Scientist: How does a nanobody grip a surface where acidic side chains, which favor water, lie beside greasy ones? That is the problem at this site on a bifunctional nuclease family protein from Spirosoma foliorum.

The target sequence is: MVMGYFEAQAIAIEMNALKATRPLTFDLLQTLLLAGNFSVKEIVIDAIINQLFYATVVLQTMDGELELDTIPSDAFVIALKNKAPMYIYRSVLKAYQDLELNKS

The starting nanobody is: DVQLVESGGGVVQPGGSLRLSCVASGYDGGIASAGWYRQAPGKEREKVAHINSRGFTNYADSAKGRFTISRDESKNTVYLQMNSLRPEDTAAYYCRARMRGLVRLYWGQGTLVTVSS

This is the structural model for those sequences.
Amino acid sequence: MVMGYFEAQAIAIEMNALKATRPLTFDLLQTLLLAGNFSVKEIVIDAIINQLFYATVVLQTMDGELELDTIPSDAFVIALKNKAPMYIYRSVLKAYQDLELNKS
Amino acid sequence: DVQLVESGGGVVQPGGSLRLSCVASGYDGGIASAGWYRQAPGKEREKVAHINSRGFTNYADSAKGRFTISRDESKNTVYLQMNSLRPEDTAAYYCRARMRGLVRLYWGQGTLVTVSS
């Protein structure tokens, strides 16, 4: 799994690694979720392409559910901040296992 | 407005097969992700199969090995191929989908599948 620099910093702050650093992007995202009355139903690791994992965030609204494509590092921060369950597709696990077998 | 219309339901004997179709209309961007859900009388609606925007699939344990979800982007259609049908598969089947460029999940009206001898 490859994680971007800003995503790694956001995860470290959320895990209480450094009080002096605050990832304003994810704080703004939480504010927008609250302002829209969206709740985070779940996140799902649901694809692997060229050895990179991808994720989906499912939001619940008053009018139904929304589905947002994203990457795992962002999805993990969203799940932690919202205490949402995290899942992975069995087909993604199988595809990862097949890639590991072909690396030899 | 986006509309999802299911078809292909009917009455079959145990062991039979059906292919359900879900056609999206009212939007030119195509289906990004889709799933099939079912609801038997007196039971909660349950997810049966899902295909995401990147082509990965996921199945309920009750459907694994017997049902196959697929997508034909040229026809803006999602299919559920149901093989080795059992009386327990009797239910109303609903399509649920998200369109490319949108985020909302839409429901279809449902199609009835009855498996009886």

Colleague: Its CDR3 loop pairs with the target strand carrying Glu65, Glu67 and Asp69, while CDR2 covers target Ala47, Ile48, Ile49 and a neighboring helix. Numbering is sequential along each chain, not by an antibody scheme. All structures and outcomes here come from computation, with no experimental measurement.

Scientist: Let's name mutations on the binder and their contact partners on the target. Take serine 33 to leucine, arginine 54 to tyrosine and asparagine 58 to alanine. Ser33 hydrogen-bonds to Glu67, Arg54 lies against Ala47, Ile49 and the target's own Tyr54, and Asn58 touches Tyr89.

Colleague: By the score, this variant is far inferior to the start, which remains the incumbent. It has no reliably predicted placement. Removing two polar side chains may be responsible.

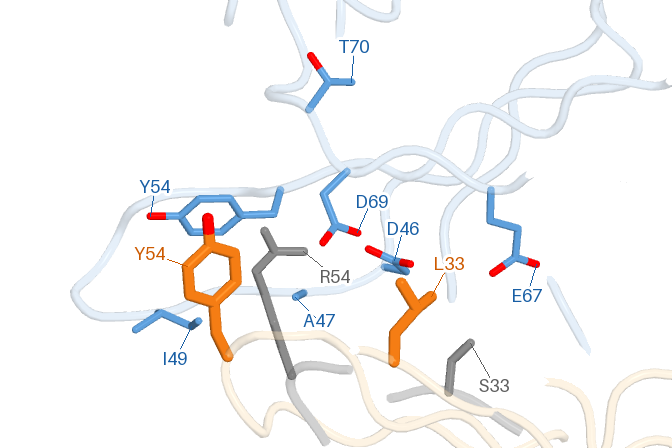
Arginine 54 to tyrosine and serine 33 to leucine, with old side chains gray, new ones orange, and target residues, including Ile49 and Glu67, blue. Here and below, any dashes link polar atoms that lie close in one sampled model; the text goes by what most predictions agree on, which may be fewer bonds.

Scientist: What about arginine 54 to tyrosine with phenylalanine 56 to tryptophan? Phe56, in CDR2, rests on Asp46, Ala47, Ile48 and Val92.

Colleague: That is superior by the score and becomes the incumbent. Binder Tyr54 keeps arginine's partners, while Trp56 leaves Asp46 and adds Tyr89, Ser91 and Ala95. The larger ring plausibly bridges strand and helix better, though either mutation could contribute.

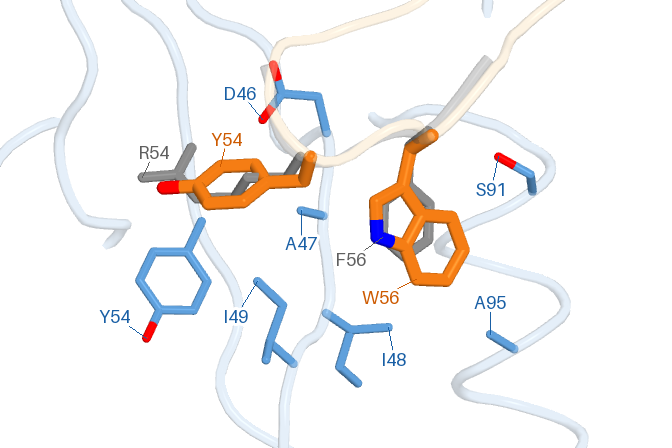
Phenylalanine 56 to tryptophan and arginine 54 to tyrosine, near target Ile48, Ile49 and Ala95.

Scientist: And tyrosine 54 to tryptophan, on that same patch, with leucine 105 to methionine? Leu105, in CDR3, touches Glu65 and Glu67 and pairs backbones with Glu65.

Colleague: The score rates it far inferior. Trp54 keeps the same neighbors, but Met105 loses Glu65, and bonds to target Arg90 and Ser91 disappear. The whole binder may have shifted.

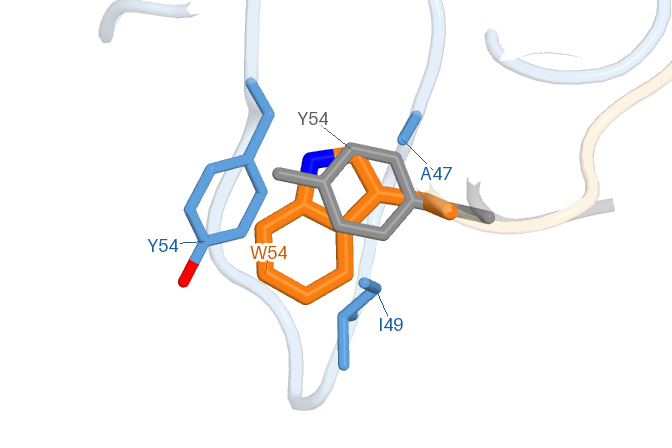
Tyrosine 54 to tryptophan, beside target Ala47, Ile49 and Tyr54.

Scientist: Consider asparagine 52 to glutamine with leucine 105 to glycine. Asn52, in CDR2, touches Asp46 and hydrogen-bonds to its backbone.

Colleague: Far inferior by the score, with no dependable docking. Glutamine may overreach a short hydrogen bond, and glycine may loosen the paired strand.

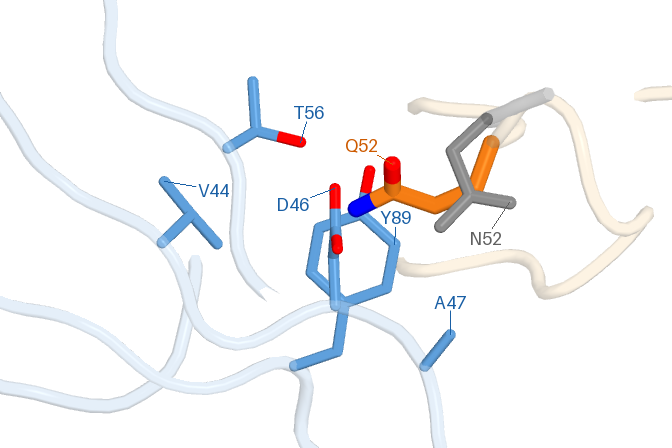
Asparagine 52 to glutamine, overlaid on the incumbent's pose near target Asp46.

Scientist: How about serine 33 to threonine, in CDR1, and asparagine 58 to aspartate, in CDR2? Ser33 bonds to Glu67, while Asn58 meets Tyr89 and bonds to Arg90's backbone.

Colleague: This variant is superior by the score, so both mutations carry forward. Those contacts persist, and Thr33 also presses against Glu67, although binder His50 loses its bond to Tyr89. Threonine's methyl probably adds packing while the hydroxyl keeps bonding, and aspartate may suit the positive Arg90 nearby.

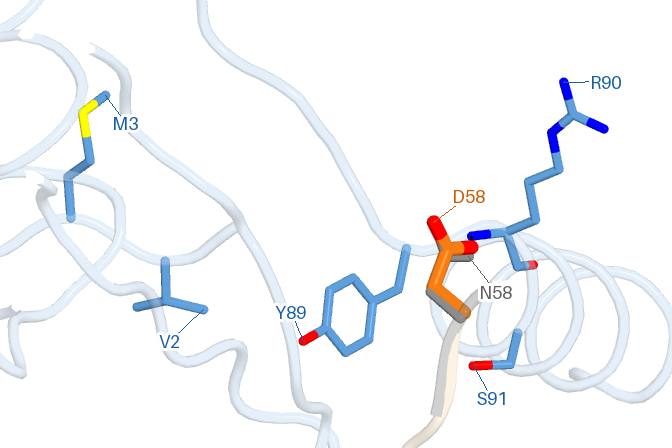
Asparagine 58 to aspartate, beside target Tyr89, Arg90 and Ser91.

Scientist: In CDR3, what of arginine 96 to aspartate and valine 103 to glycine? Arg96 grazes Glu65 and Glu67, while Val103 pairs backbones with Glu67 and touches Leu68.

Colleague: It is far inferior by the score, and its placement is uncertain. I suspect the acidic strand repels aspartate, while glycine sacrifices valine's preference for an extended backbone.

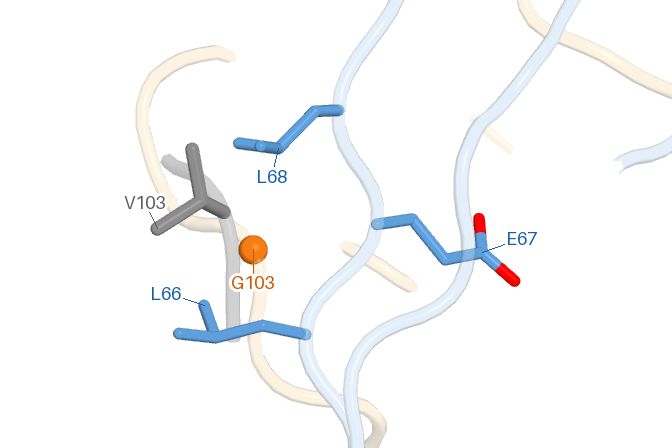
Valine 103 to glycine, opposite target Leu66, Glu67 and Leu68.

Scientist: Suppose we have aspartate 58 to serine, at Tyr89 and Arg90, and leucine 105 to valine, at Glu65 and Glu67.

Colleague: That comes out inferior by the score. Val105 preserves the pairing and adds Leu66, but Ser58 loses the bond to Arg90's backbone, perhaps because it is too short.

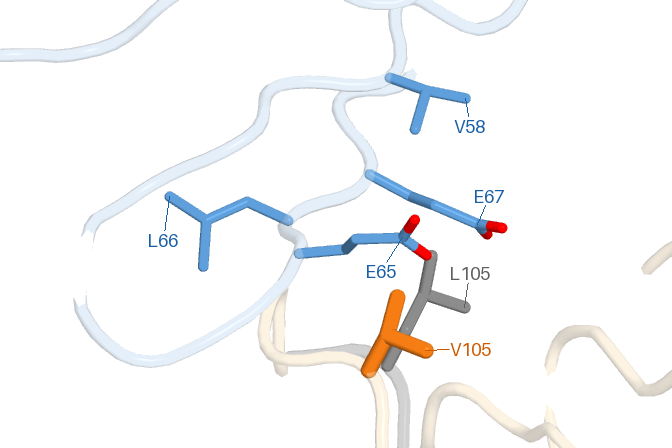
Leucine 105 to valine, beside target Glu65, Leu66 and Glu67.

Scientist: Take asparagine 52 to phenylalanine, tryptophan 56 to tyrosine and arginine 104 to lysine. Asn52 and Arg104 bond to the backbones of Asp46 and Asp63 respectively, and Trp56 spans strand and helix.

Colleague: By the score it is far inferior, and no trustworthy complex emerges. Phenylalanine cannot replace asparagine's side-chain hydrogen bond, which is one possible cause.

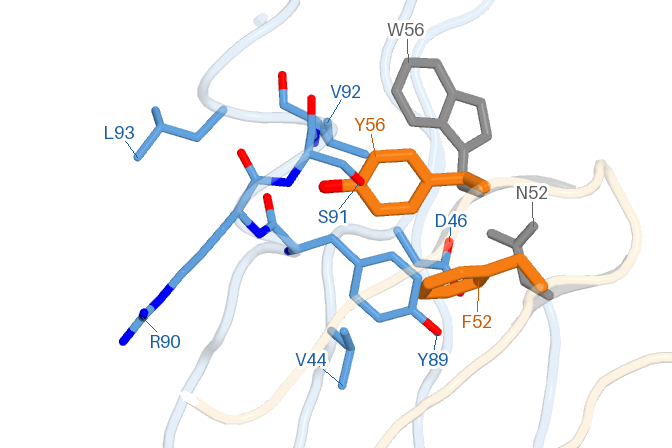
Tryptophan 56 to tyrosine and asparagine 52 to phenylalanine, overlaid on the incumbent's pose near target Asp46 and Tyr89.

Scientist: What about histidine 50 to tyrosine, aspartate 58 to asparagine and arginine 98 to serine? His50 brushes Tyr89, Asp58 meets Tyr89 and Arg90, and CDR3's Arg98 forms salt bridges with Glu67 and Asp69.

Colleague: The variant is far inferior by the score, without a settled placement. Serine has neither arginine's reach nor its charge, so losing those bridges is a likely cost.

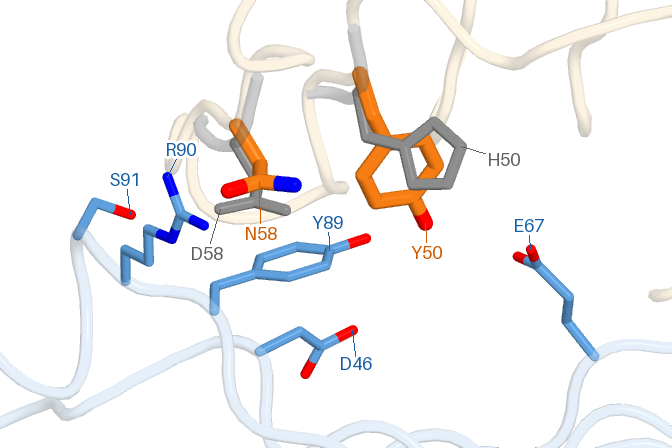
Aspartate 58 to asparagine and histidine 50 to tyrosine, near target Tyr89 and Arg90.

Scientist: And tryptophan 56 to serine with aspartate 58 to tyrosine? Both old residues touch Tyr89, by the helix.

Colleague: The score puts it far inferior to the incumbent. Ser56 bonds to Asp46's backbone but gives up the ring's broad packing, and Tyr58 keeps only Tyr89. A small polar contact probably cannot repay so much lost burial.

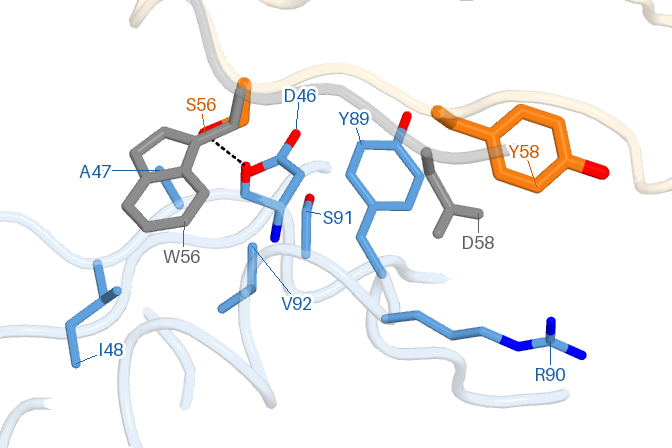
Tryptophan 56 to serine and aspartate 58 to tyrosine, near target Asp46, Tyr89 and Val92.

Scientist: Within CDR2, consider asparagine 52 to tyrosine, tyrosine 54 to tryptophan and aspartate 58 to phenylalanine. Asn52 holds Asp46, binder Tyr54 covers Ala47 and Ile49, and Asp58 meets Tyr89 and Arg90.

Colleague: Far inferior by the score, with no credible docking. Bulky rings may crowd places where compact polar groups reach the target's backbone.

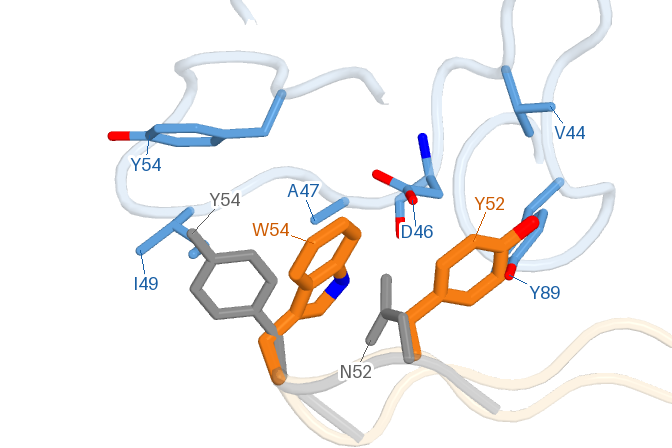
Tyrosine 54 to tryptophan and asparagine 52 to tyrosine, overlaid on the incumbent's pose near target Asp46 and Ile49.

Scientist: What of alanine 32 to arginine, threonine 57 to tryptophan and arginine 100 to glutamate? Ala32 in CDR1 and Arg100 in CDR3 lack steady partners, while Thr57's backbone bonds to Ser91.

Colleague: It is superior by the score and takes over as incumbent. Arg32 forms a salt bridge with Asp69, Trp57 adds packing and backbone pairing with Ser91, and Glu100 has no lasting contact. Binder Asp58 now bridges to Arg90, and Trp56 bonds to Ile48's backbone. Better charge pairing and a snugger CDR2 could both help, but the effects are not separated.

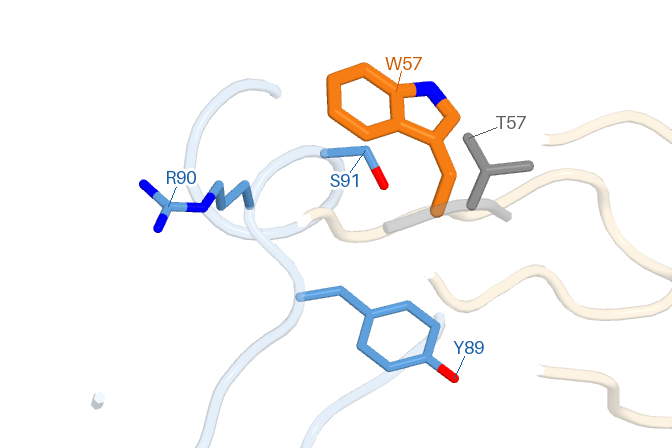
Threonine 57 to tryptophan, beside target Tyr89, Arg90 and Ser91.

Scientist: Now take arginine 32 to aspartate, aspartate 58 to glutamate and valine 103 to alanine. The first two bridge to Asp69 and Arg90, and Val103 lies along Glu67 and Leu68.

Colleague: That is far inferior by the score, and the complex is poorly defined. Asp32 would face a like charge, and alanine offers Leu68 less surface, so either might contribute.

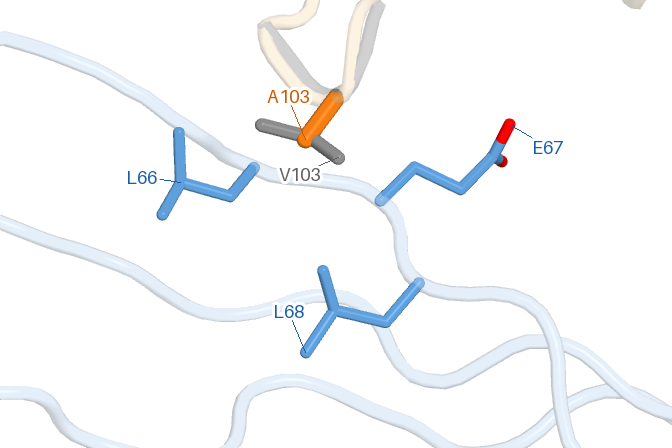
Valine 103 to alanine, overlaid on the incumbent's pose near target Glu67 and Leu68.

Scientist: How do threonine 33 to valine and asparagine 52 to histidine fare? The old side chains hydrogen-bond to Glu67 and to Asp46's backbone.

Colleague: Together they are inferior by the score. Val33 only skims Asp46, Glu67 and Tyr89, while His52 leans on Asp46 and Ala47. Both hydrogen bonds vanish, suggesting that mere contact is a poor substitute.

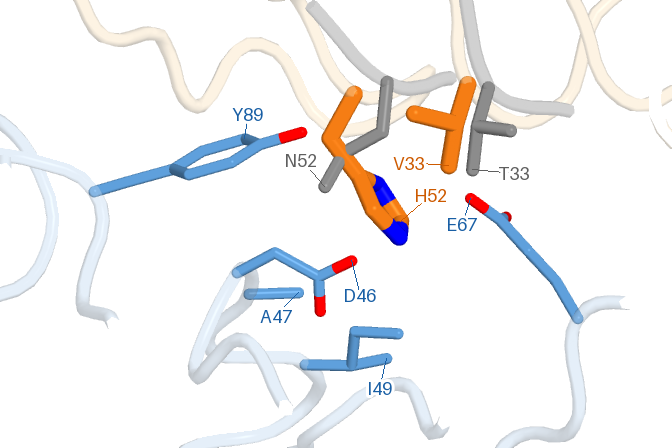
Asparagine 52 to histidine and threonine 33 to valine, near target Asp46 and Glu67.

Scientist: Consider tryptophan 57 to tyrosine, arginine 98 to glutamine and leucine 105 to isoleucine. Trp57 holds Ser91, Arg98 bridges Glu67 and Asp69, and Leu105 covers Glu65 through Glu67.

Colleague: By the score, this is far inferior. Ile105 retains its contacts, but Tyr57 loses backbone pairing and Gln98 bonds only to Glu67's backbone. Binder Arg96 gains bridges to Glu65 and Glu67, apparently without making up the losses.

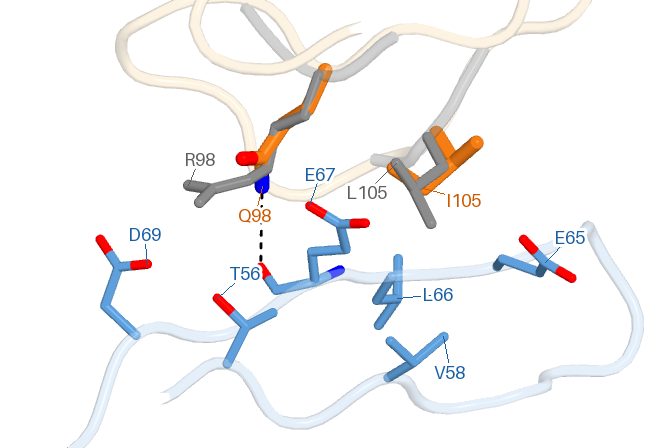
Leucine 105 to isoleucine and arginine 98 to glutamine, along target Glu65, Glu67 and Asp69.

Scientist: What about threonine 33 to serine, tryptophan 57 to threonine and aspartate 58 to asparagine? Their partners include Glu67, Ser91 and Arg90, respectively.

Colleague: Restoring those starting residues is far inferior by the score. Each keeps a hydrogen bond, but their packing against Glu67 and Ser91, the backbone pairing with Ser91 and the Asp58 salt bridge all go. These contacts seem to matter collectively.

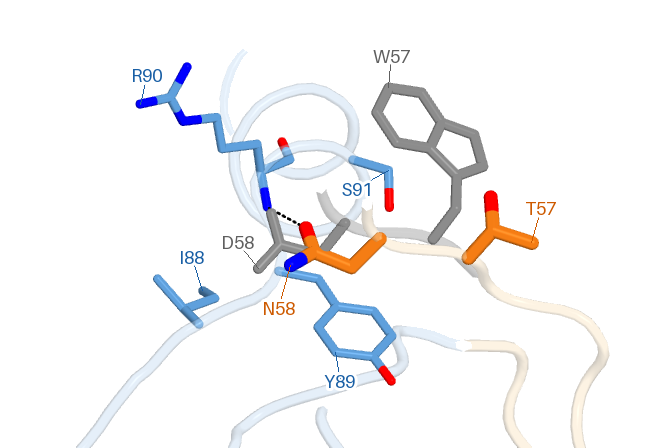
Aspartate 58 to asparagine and tryptophan 57 to threonine, beside target Arg90 and Ser91.

Scientist: And arginine 32 to tyrosine, at Asp69, with valine 103 to asparagine, at Glu67 and Leu68?

Colleague: The score ranks it inferior. Asn103 keeps valine's contacts and adds a bond to Glu67's backbone, whereas Tyr32 hardly reaches Asp69. The missing salt bridge is the likelier explanation.

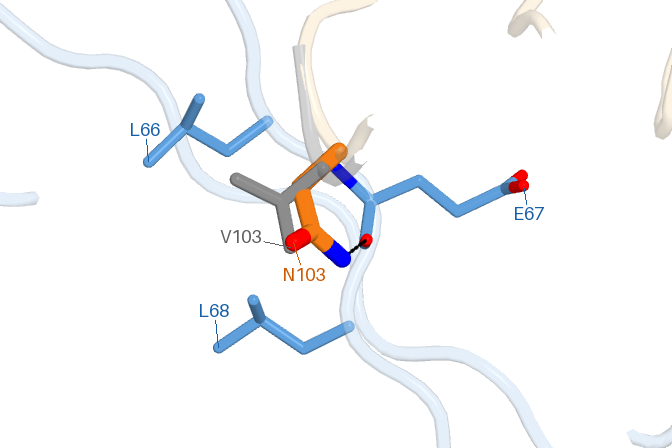
Valine 103 to asparagine, opposite target Leu66, Glu67 and Leu68.

Scientist: Take asparagine 52 to leucine, tyrosine 59 to tryptophan and arginine 98 to asparagine. Asn52 bonds to Asp46, the backbone of CDR2's Tyr59 bonds to Arg90, and Arg98 pairs with Glu67 and Asp69.

Colleague: This variant is far inferior by the score and cannot be placed reliably. Losing both the Asn52 amide and the Arg98 charge may loosen two loops at once.

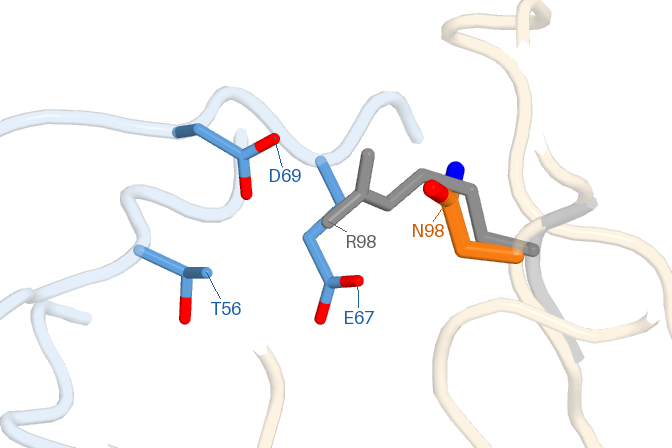
Arginine 98 to asparagine, overlaid on the incumbent's pose near target Glu67 and Asp69.

Scientist: What of asparagine 52 to aspartate, tryptophan 56 to glycine and tyrosine 59 to lysine? The old residues meet Asp46, the patch around Ile48 and Val92, and Arg90.

Colleague: Far inferior by the score, with no convincing arrangement. Glycine removes the ring entirely, and aspartate, lacking asparagine's donor group, may be repelled by target Asp46.

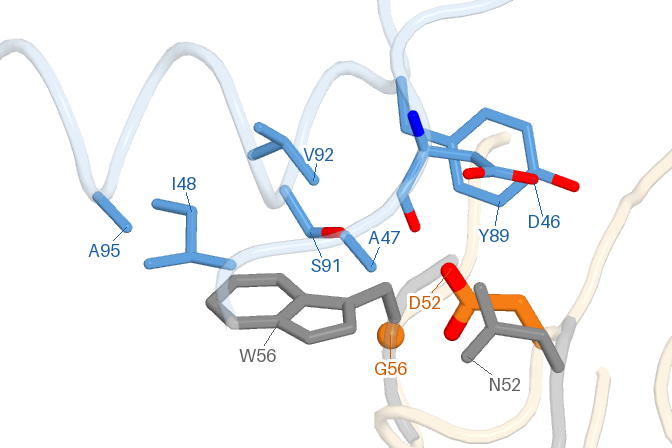
Tryptophan 56 to glycine and asparagine 52 to aspartate, overlaid on the incumbent's pose near target Asp46, Ile48 and Val92.

Scientist: Which design is best overall?

Colleague: The incumbent carrying Arg32, Thr33, Tyr54, Trp56, Trp57, Asp58 and Glu100. It is far superior to the start by the score, and its interface is confidently predicted.

Its sequence is: DVQLVESGGGVVQPGGSLRLSCVASGYDGGIRTAGWYRQAPGKEREKVAHINSYGWWDYADSAKGRFTISRDESKNTVYLQMNSLRPEDTAAYYCRARMEGLVRLYWGQGTLVTVSS

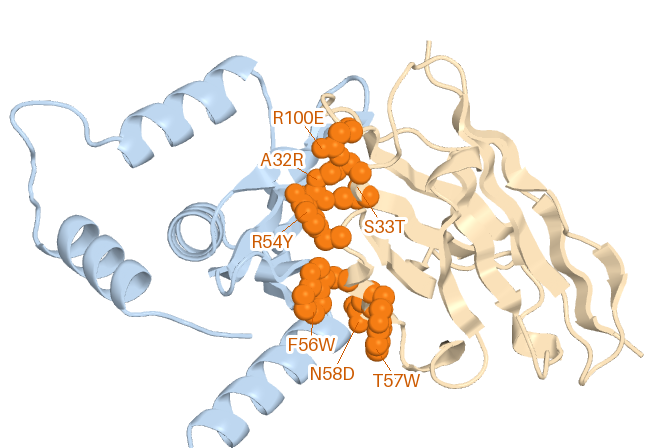
The final complex, with the target pale blue, the binder pale orange and side chains that differ from the start as orange spheres.

Scientist: So what does this target want from a binder?

Colleague: The mutations come in groups, so individual roles are inferences. Along the acidic strand, the predictions favor arginines at binder positions 32 and 98, a small hydroxyl side chain at 33, and backbone pairing through Val103 and Leu105.

In CDR2 they favor tryptophan at 56 between strand and helix, Tyr54 against target Ile49, and Trp57 against target Ser91. Compact polar residues complete the fit, with Asn52 reaching the backbone of target Asp46 and Asp58 pairing with target Arg90.

They disfavor acids facing the target's acids, neutral replacements for the bridging arginines, bulky rings at binder positions 52 and 58, and tiny side chains at 56, 103 and 105.